Q: The target is an ArsC family reductase from Cellvibrionales, and the binder is a 75-residue minibinder.

Target: MATLYGIHNCDKVKLALKWLKNAGIEHEFHDLRKDGLAHSTINSWIQRLDWQTFLNRRGLTWRRLSIEKQQEVSKANVADFFREQPMLMKRPILVYKETLVVGFSEGKYSALFLNRAADSE

Starting binder: SEKERLTRLFERLAKEEAGYITPEMKFYAELIVESLMDGESESDLLLSIELIPKPELARIMKATLRRFMEEVAKQ

Modelled complex:
Amino acid sequence: MATLYGIHNCDKVKLALKWLKNAGIEHEFHDLRKDGLAHSTINSWIQRLDWQTFLNRRGLTWRRLSIEKQQEVSKANVADFFREQPMLMKRPILVYKETLVVGFSEGKYSALFLNRAADSE
Amino acid sequence: SEKERLTRLFERLAKEEAGYITPEMKFYAELIVESLMDGESESDLLLSIELIPKPELARIMKATLRRFMEEVAKQ
Repeated sequence: MATLYGIHNCDKVKLALKWLKNAGIEHEFHDLRKDGLAHSTINSWIQRLDWQTFLNRRGLTWRRLSIEKQQEVSKANVADFFREQPMLMKRPILVYKETLVVGFSEGKYSALFLNRAADSE
Repeated sequence: SEKERLTRLFERLAKEEAGYITPEMKFYAELIVESLMDGESESDLLLSIELIPKPELARIMKATLRRFMEEVAKQ
């Protein structure tokens, strides 16, 4: 079972959901605002990938933080920042088995689910 | 620069939308233009603007962003 994390109205999240539906991939959607995100989940992700990989520095939510606040963000506390302001996270995040893909990429999704199709039995 | 040109356009459209222009509106105009130039989508920016704690400012910035994107698309 694949899980897509994001916010439903985000363009790249819509593209990822459309791709998964059109490809016939069974998936669940986890809304970061509506459903929240547990500390343990974020901590497992930042143990697998550099925490900065998940941080959206391009967005308004990051840019309107003071320089002091921006400098406070670290591996030790980023989960708190993400939980309070989910728009600080890059979207979507795809979780399937032991693979974690940040951002939507048709190429990465195709490669992942071709292997999933081979292993589904 | 392209950033300055786009920021002035955004500010002009914001002034047309609100009937006034404030330093806070100029602050957000610059941040929004920077975000767009770095590749943030209109939909993500609209979501972020909704989180501004001042509802009238959020309304003005959202309306301005939609019109800004229309104006840029003509060019």

What is the site like?

A: It is rich in arginine. The target presents Arg33, Arg58, Arg63, Arg64 and Arg91, alongside nonpolar Leu60 and Met87, to the binder's second and third helices and their connecting loop. All structures and binding effects here are computed, not measured.

Q: The first step changes binder serine 35 to tyrosine and serine 41 to asparagine. What happens?

A: Ser35 hydrogen-bonds to target Arg63 and the Arg58 backbone, while Ser41 grazes target Asp11. The pair is predicted to weaken binding greatly. No reliable pose emerges; tyrosine may be too large for the serine's place.

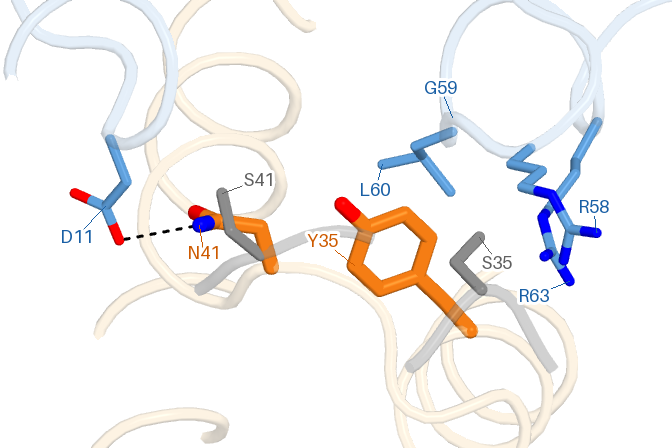
Serine 35 to tyrosine and serine 41 to asparagine near Asp11, Arg58 and Arg63, with old side chains gray, new ones orange and target residues blue. Here and below, any dashes link polar atoms that lie close in one sampled model; some don't hold up in repeat predictions, and the text doesn't count them.

Q: What about leucine 51 to arginine, in helix 3?

A: Leu51 lightly touches target Arg64 and Met87. The calculation strongly disfavors this edit. The arginine lies near target Arg33, suggesting charge repulsion, and hydrogen bonds to target Arg58 disappear.

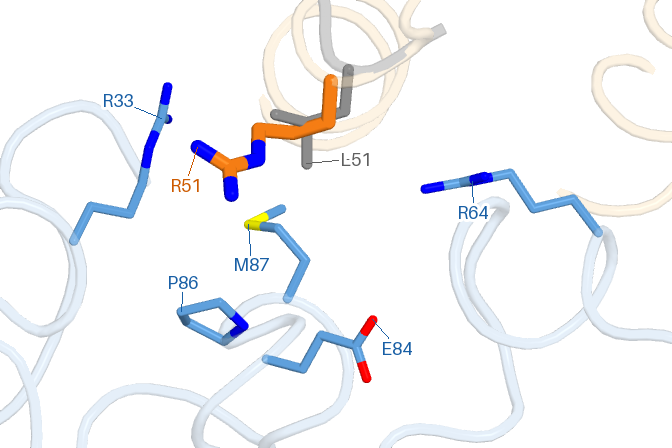
Leucine 51 to arginine, with target Arg33, Arg64 and Met87.

Q: And tyrosine 28 to phenylalanine, leucine 31 to tyrosine and isoleucine 52 to leucine?

A: In helix 2, Tyr28 rests against target Leu60, and Leu31 against target Leu60, Arg63 and Arg64. Binder Ile52 skims that Arg64. Affinity is expected to fall sharply. Without a dependable pose, the cause stays unclear.

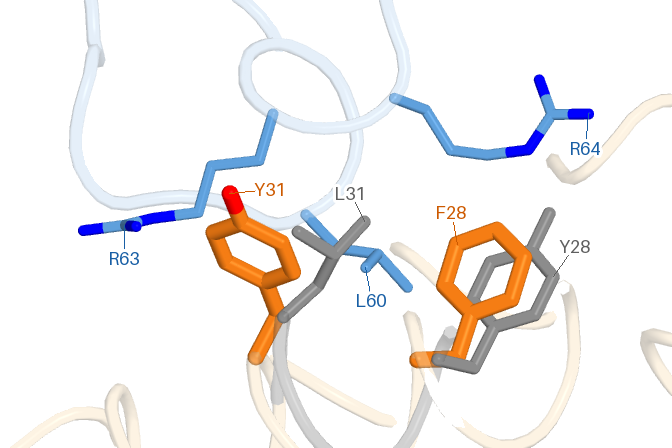
Leucine 31 to tyrosine and tyrosine 28 to phenylalanine, with target Leu60, Arg63 and Arg64.

Q: How about glutamate 34 to tryptophan with aspartate 44 to leucine?

A: Glu34 forms a salt bridge with target Arg63; Asp44, in helix 3, pairs with target Arg91 and touches Cys10. These edits are predicted to weaken binding severely. The pose is uncertain, but losing both acids plausibly costs attraction.

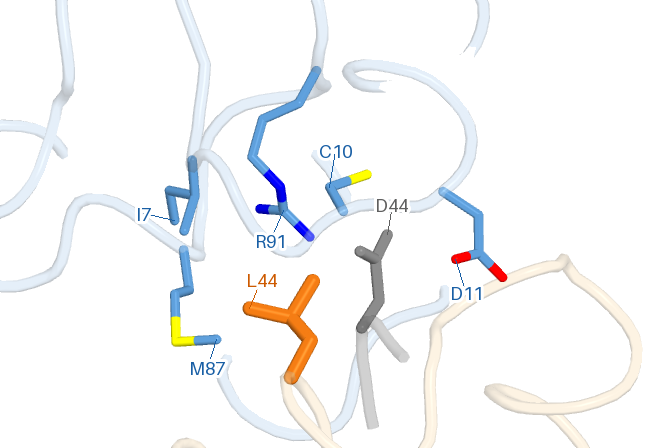
Aspartate 44 to leucine, with target Cys10 and Arg91.

Q: What of leucine 31 to proline, leucine 45 to valine and glutamate 50 to aspartate?

A: Leu31 meets target Leu60, Arg63 and Arg64. On the binder's third helix, Leu45 brushes target Leu60 and Glu50 has no lasting partner. The combination is heavily disfavored and yields no trustworthy pose. Proline may disrupt helix 2, though its effect is not isolated.

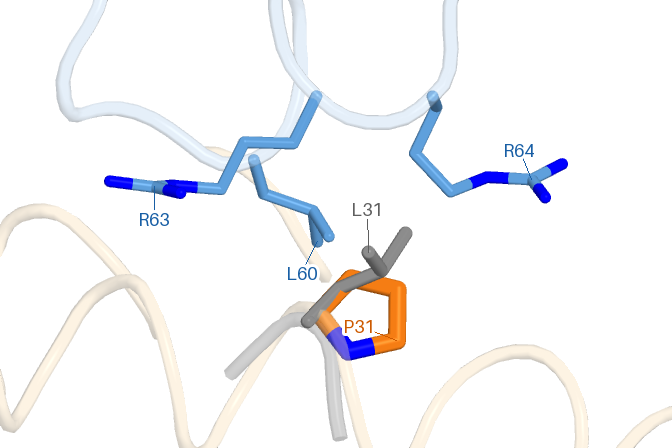
Leucine 31 to proline, with target Leu60, Arg63 and Arg64.

Q: And tyrosine 28 to phenylalanine with aspartate 44 to asparagine?

A: Tyr28 contacts target Leu60, and Asp44 pairs with target Arg91. This step is expected to reduce affinity. Binder Phe28 shifts to target Arg64, and the asparagine offers Arg91 only a hydrogen bond, so the lost charge may matter.

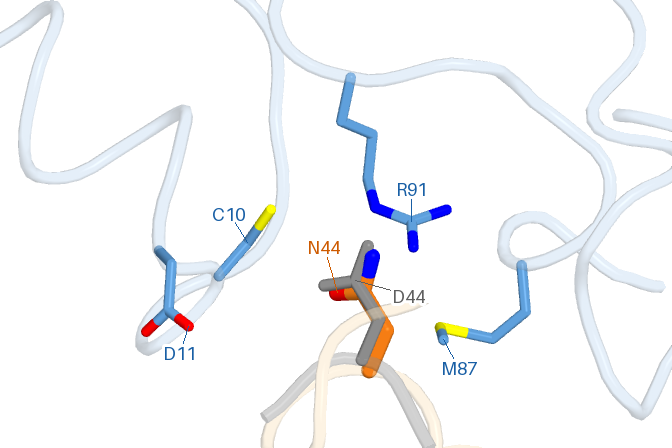
Aspartate 44 to asparagine, with target Cys10 and Arg91.

Q: What does aspartate 44 to serine do alone?

A: It replaces the same partner of target Arg91 and Cys10, and is predicted to weaken binding. Serine hydrogen-bonds to Arg91, while some contacts with target Arg58 vanish. Every neutral replacement appears in a poorer design, suggesting that this position needs its charge.

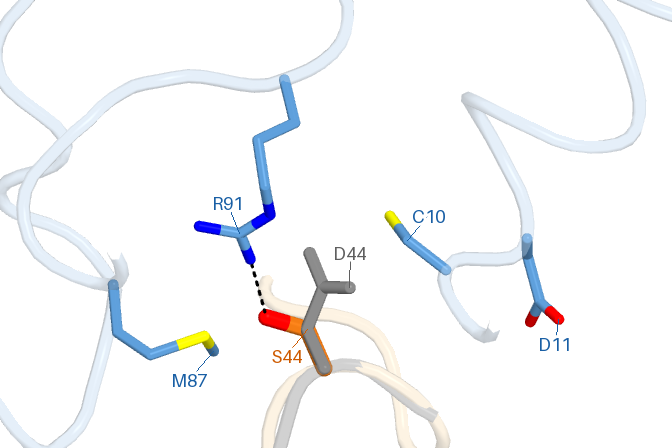
Aspartate 44 to serine, with target Cys10 and Arg91.

Q: What about isoleucine 32 to lysine, glutamate 40 to lysine and serine 48 to tyrosine?

A: Ser48 sits against target Leu60, which binder Ile32 just reaches. The binder loop's Glu40 hydrogen-bonds to target Asn56 and touches Gly59. The calculation strongly disfavors these edits and finds no convincing pose. Lysines may suit this positive site poorly.

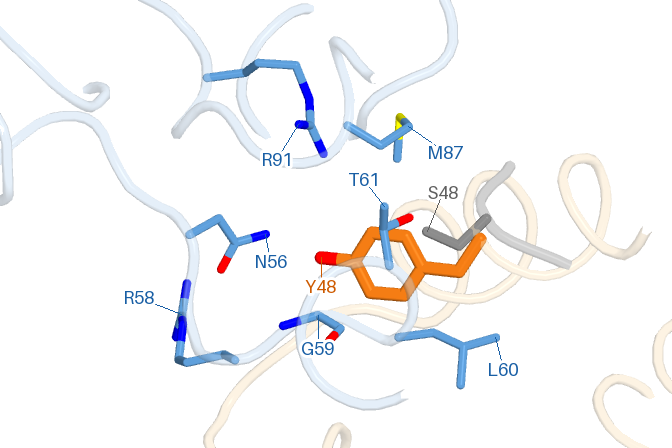
Serine 48 to tyrosine, laid onto the earlier design's pose, with target Gly59, Leu60 and Thr61.

Q: And serine 48 to aspartate?

A: Ser48, in helix 3, leans on target Leu60. The edit is predicted to strengthen binding, and this variant replaces the start as the best design so far. Asp48 fits against target Gly59 and Leu60, hydrogen-bonding to the Leu60 backbone and Thr61. Its carboxylate is a good acceptor, which probably explains the gain. Target Leu60 also trades binder Tyr28 and Leu31 for Leu45.

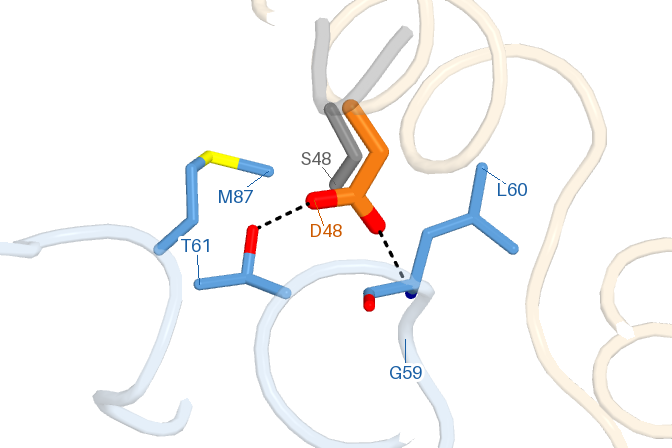
Serine 48 to aspartate, with target Gly59, Leu60 and Thr61.

Q: From there, what about glycine 39 to leucine?

A: The backbone of this loop glycine hydrogen-bonds to target Arg58. Predicted affinity is essentially unchanged, so the edit is dropped. Leucine only grazes Arg58, but binder Asp48 gains a bond to the target's Thr61 backbone, perhaps compensating.

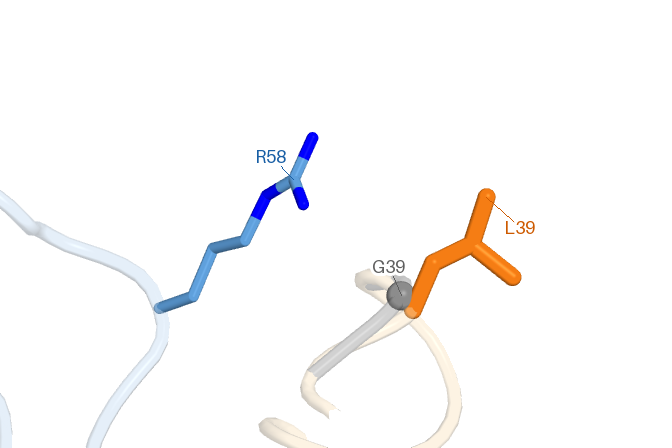
Glycine 39 to leucine, with target Arg58.

Q: How do phenylalanine 27 to arginine and leucine 51 to glutamate fare?

A: Phe27 brushes target Arg64, and Leu51 now rests on target Met87. Together they are expected to enhance affinity, and both join the best design so far. Arg27 finds no steady partner, whereas Glu51 forms a salt bridge with target Arg33 and bonds through its backbone to target Arg64. Given arginine's result at 51, charge matching is the likely reason, although neither edit is isolated.

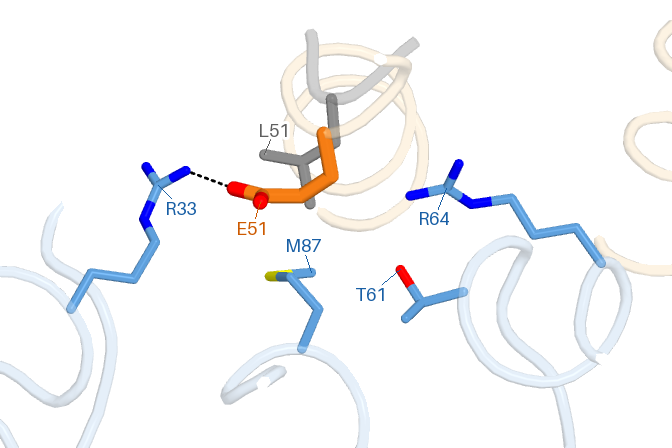
Leucine 51 to glutamate, with target Arg33 and Arg64.

Q: And tyrosine 28 to isoleucine with aspartate 48 to isoleucine?

A: Tyr28 is back against target Leu60, and Asp48 bonds to target Thr61 and the Leu60 backbone. Predicted binding weakens greatly. No pose is reliable, but isoleucine's side chain cannot make those bonds, which may contribute.

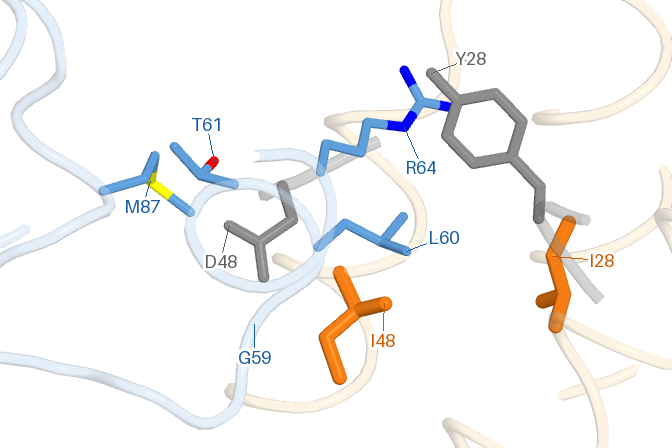
Aspartate 48 to isoleucine and tyrosine 28 to isoleucine, with target Leu60, Thr61 and Arg64.

Q: What about glutamate 34 to leucine?

A: Glu34 pairs with target Arg63. The calculation is about neutral, and glutamate stays. Leucine hardly reaches Arg63, so this salt bridge seems dispensable.

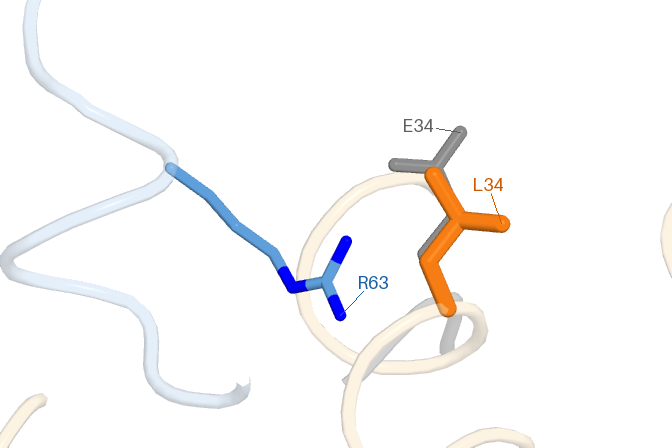
Glutamate 34 to leucine, with target Arg63.

Q: And aspartate 38 to glycine?

A: Asp38, in helix 2, also pairs with target Arg63 and lies against Arg58. This edit is expected to reduce affinity. Glycine keeps only a faint touch on Arg58; the lost contacts or a floppier helix could be responsible.

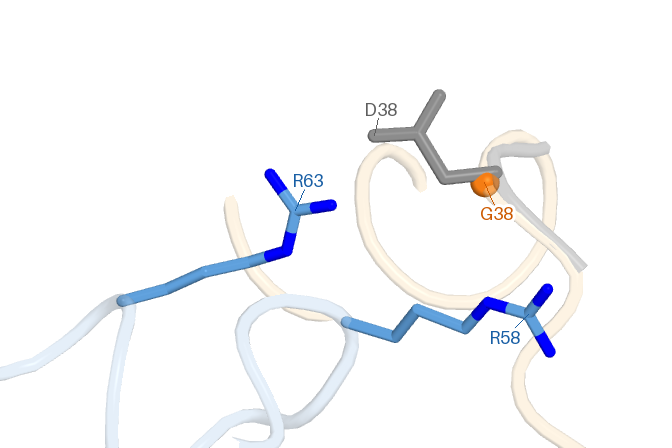
Aspartate 38 to glycine, with target Arg58 and Arg63.

Q: What of aspartate 38 to tyrosine with aspartate 48 to tyrosine?

A: Asp38 engages target Arg58 and Arg63, while binder Asp48 holds target Gly59 through Thr61. The calculation disfavors the pair. Tyr38 has no stable contact, though Tyr48 bonds to target Asn56 and covers Gly59, Leu60 and Met87. That packing apparently cannot replace both acids.

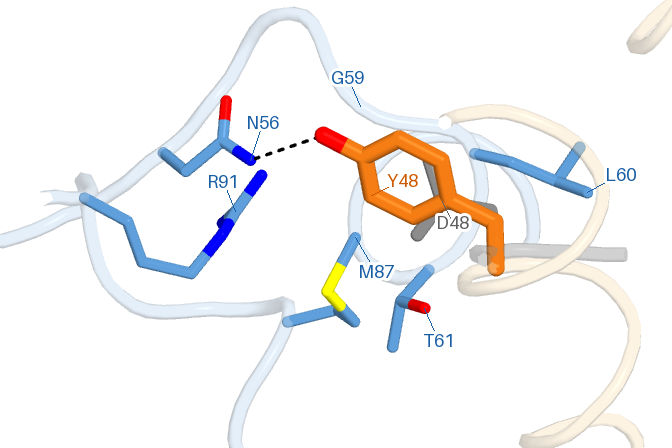
Aspartate 48 to tyrosine, with target Asn56, Leu60 and Met87.

Q: And aspartate 48 to valine with glutamate 51 to leucine?

A: Asp48 bonds to target Leu60 and Thr61, and binder Glu51 pairs with target Arg33. A large loss of affinity is expected. The pose is unresolved, plausibly because nonpolar side chains cannot supply those interactions.

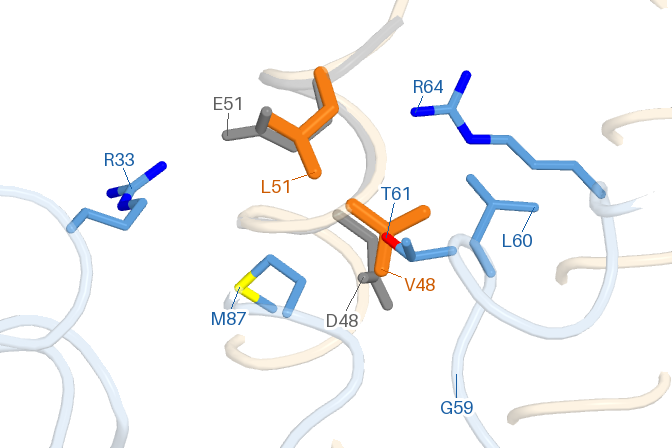
Aspartate 48 to valine and glutamate 51 to leucine, laid onto the earlier design's pose, with target Arg33, Leu60 and Thr61.

Q: How about glycine 39 to lysine, glutamate 40 to tyrosine and isoleucine 49 to leucine?

A: Gly39 now only skims target Arg58, as Ile49 does target Leu60. Glu40 bonds to target Asn56 and lies against Arg58 and Gly59. The step is predicted to strengthen binding, and all three edits are kept. Tyr40 retains those contacts and adds a hydrogen bond to target Arg91, while Lys39 makes little contact. Binder Leu49 and Leu45 settle onto target Leu60 as binder Leu31 leaves it. The added bond, the packing or both may help.

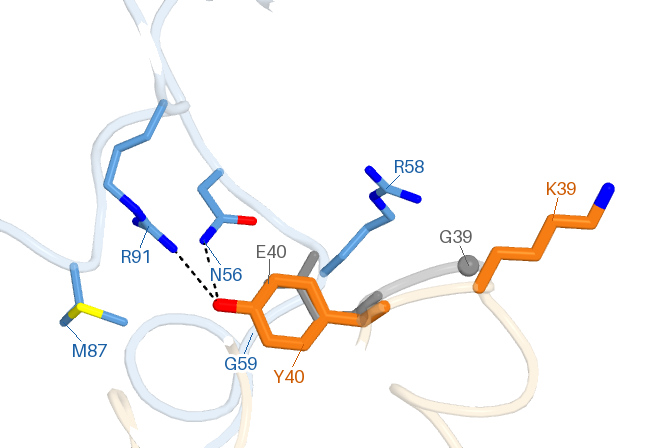
Glutamate 40 to tyrosine and glycine 39 to lysine, with target Asn56, Arg58 and Arg91.

Q: Which design is best overall?

A: The one carrying Arg27, Lys39, Tyr40, Asp48, Leu49 and Glu51. Its interface is confidently modelled, and the calculation favors it far above the start.

Its sequence: SEKERLTRLFERLAKEEAGYITPEMKRYAELIVESLMDKYSESDLLLDLEEIPKPELARIMKATLRRFMEEVAKQ

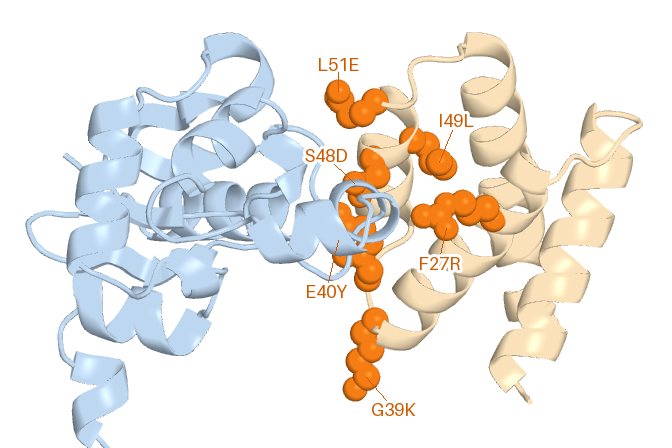
The whole final complex, with the target pale blue, the binder pale orange and side chains that differ from the start as orange spheres.

Q: What does this target want from a binder?

A: The predictions favor well-placed acids on the binder: Asp44 facing target Arg91, Asp38 facing target Arg63, Asp48 at target Thr61 and the adjacent backbone, and probably Glu51 facing target Arg33. Binder positions 34 and 39 appear more tolerant.

The favored design also has small, polar Ser35 by the target's Arg58 backbone, Tyr40 bonding to target Asn56 and Arg91, and its own nonpolar Ile32, Leu45 and Leu49 around target Leu60, though none is tested alone.

The predictions argue against positive charge near target Arg33 and against removing the binder's acids at 38 or 44. Combined edits also caution against bulk at 35, proline in helix 2 and nonpolar side chains at 48.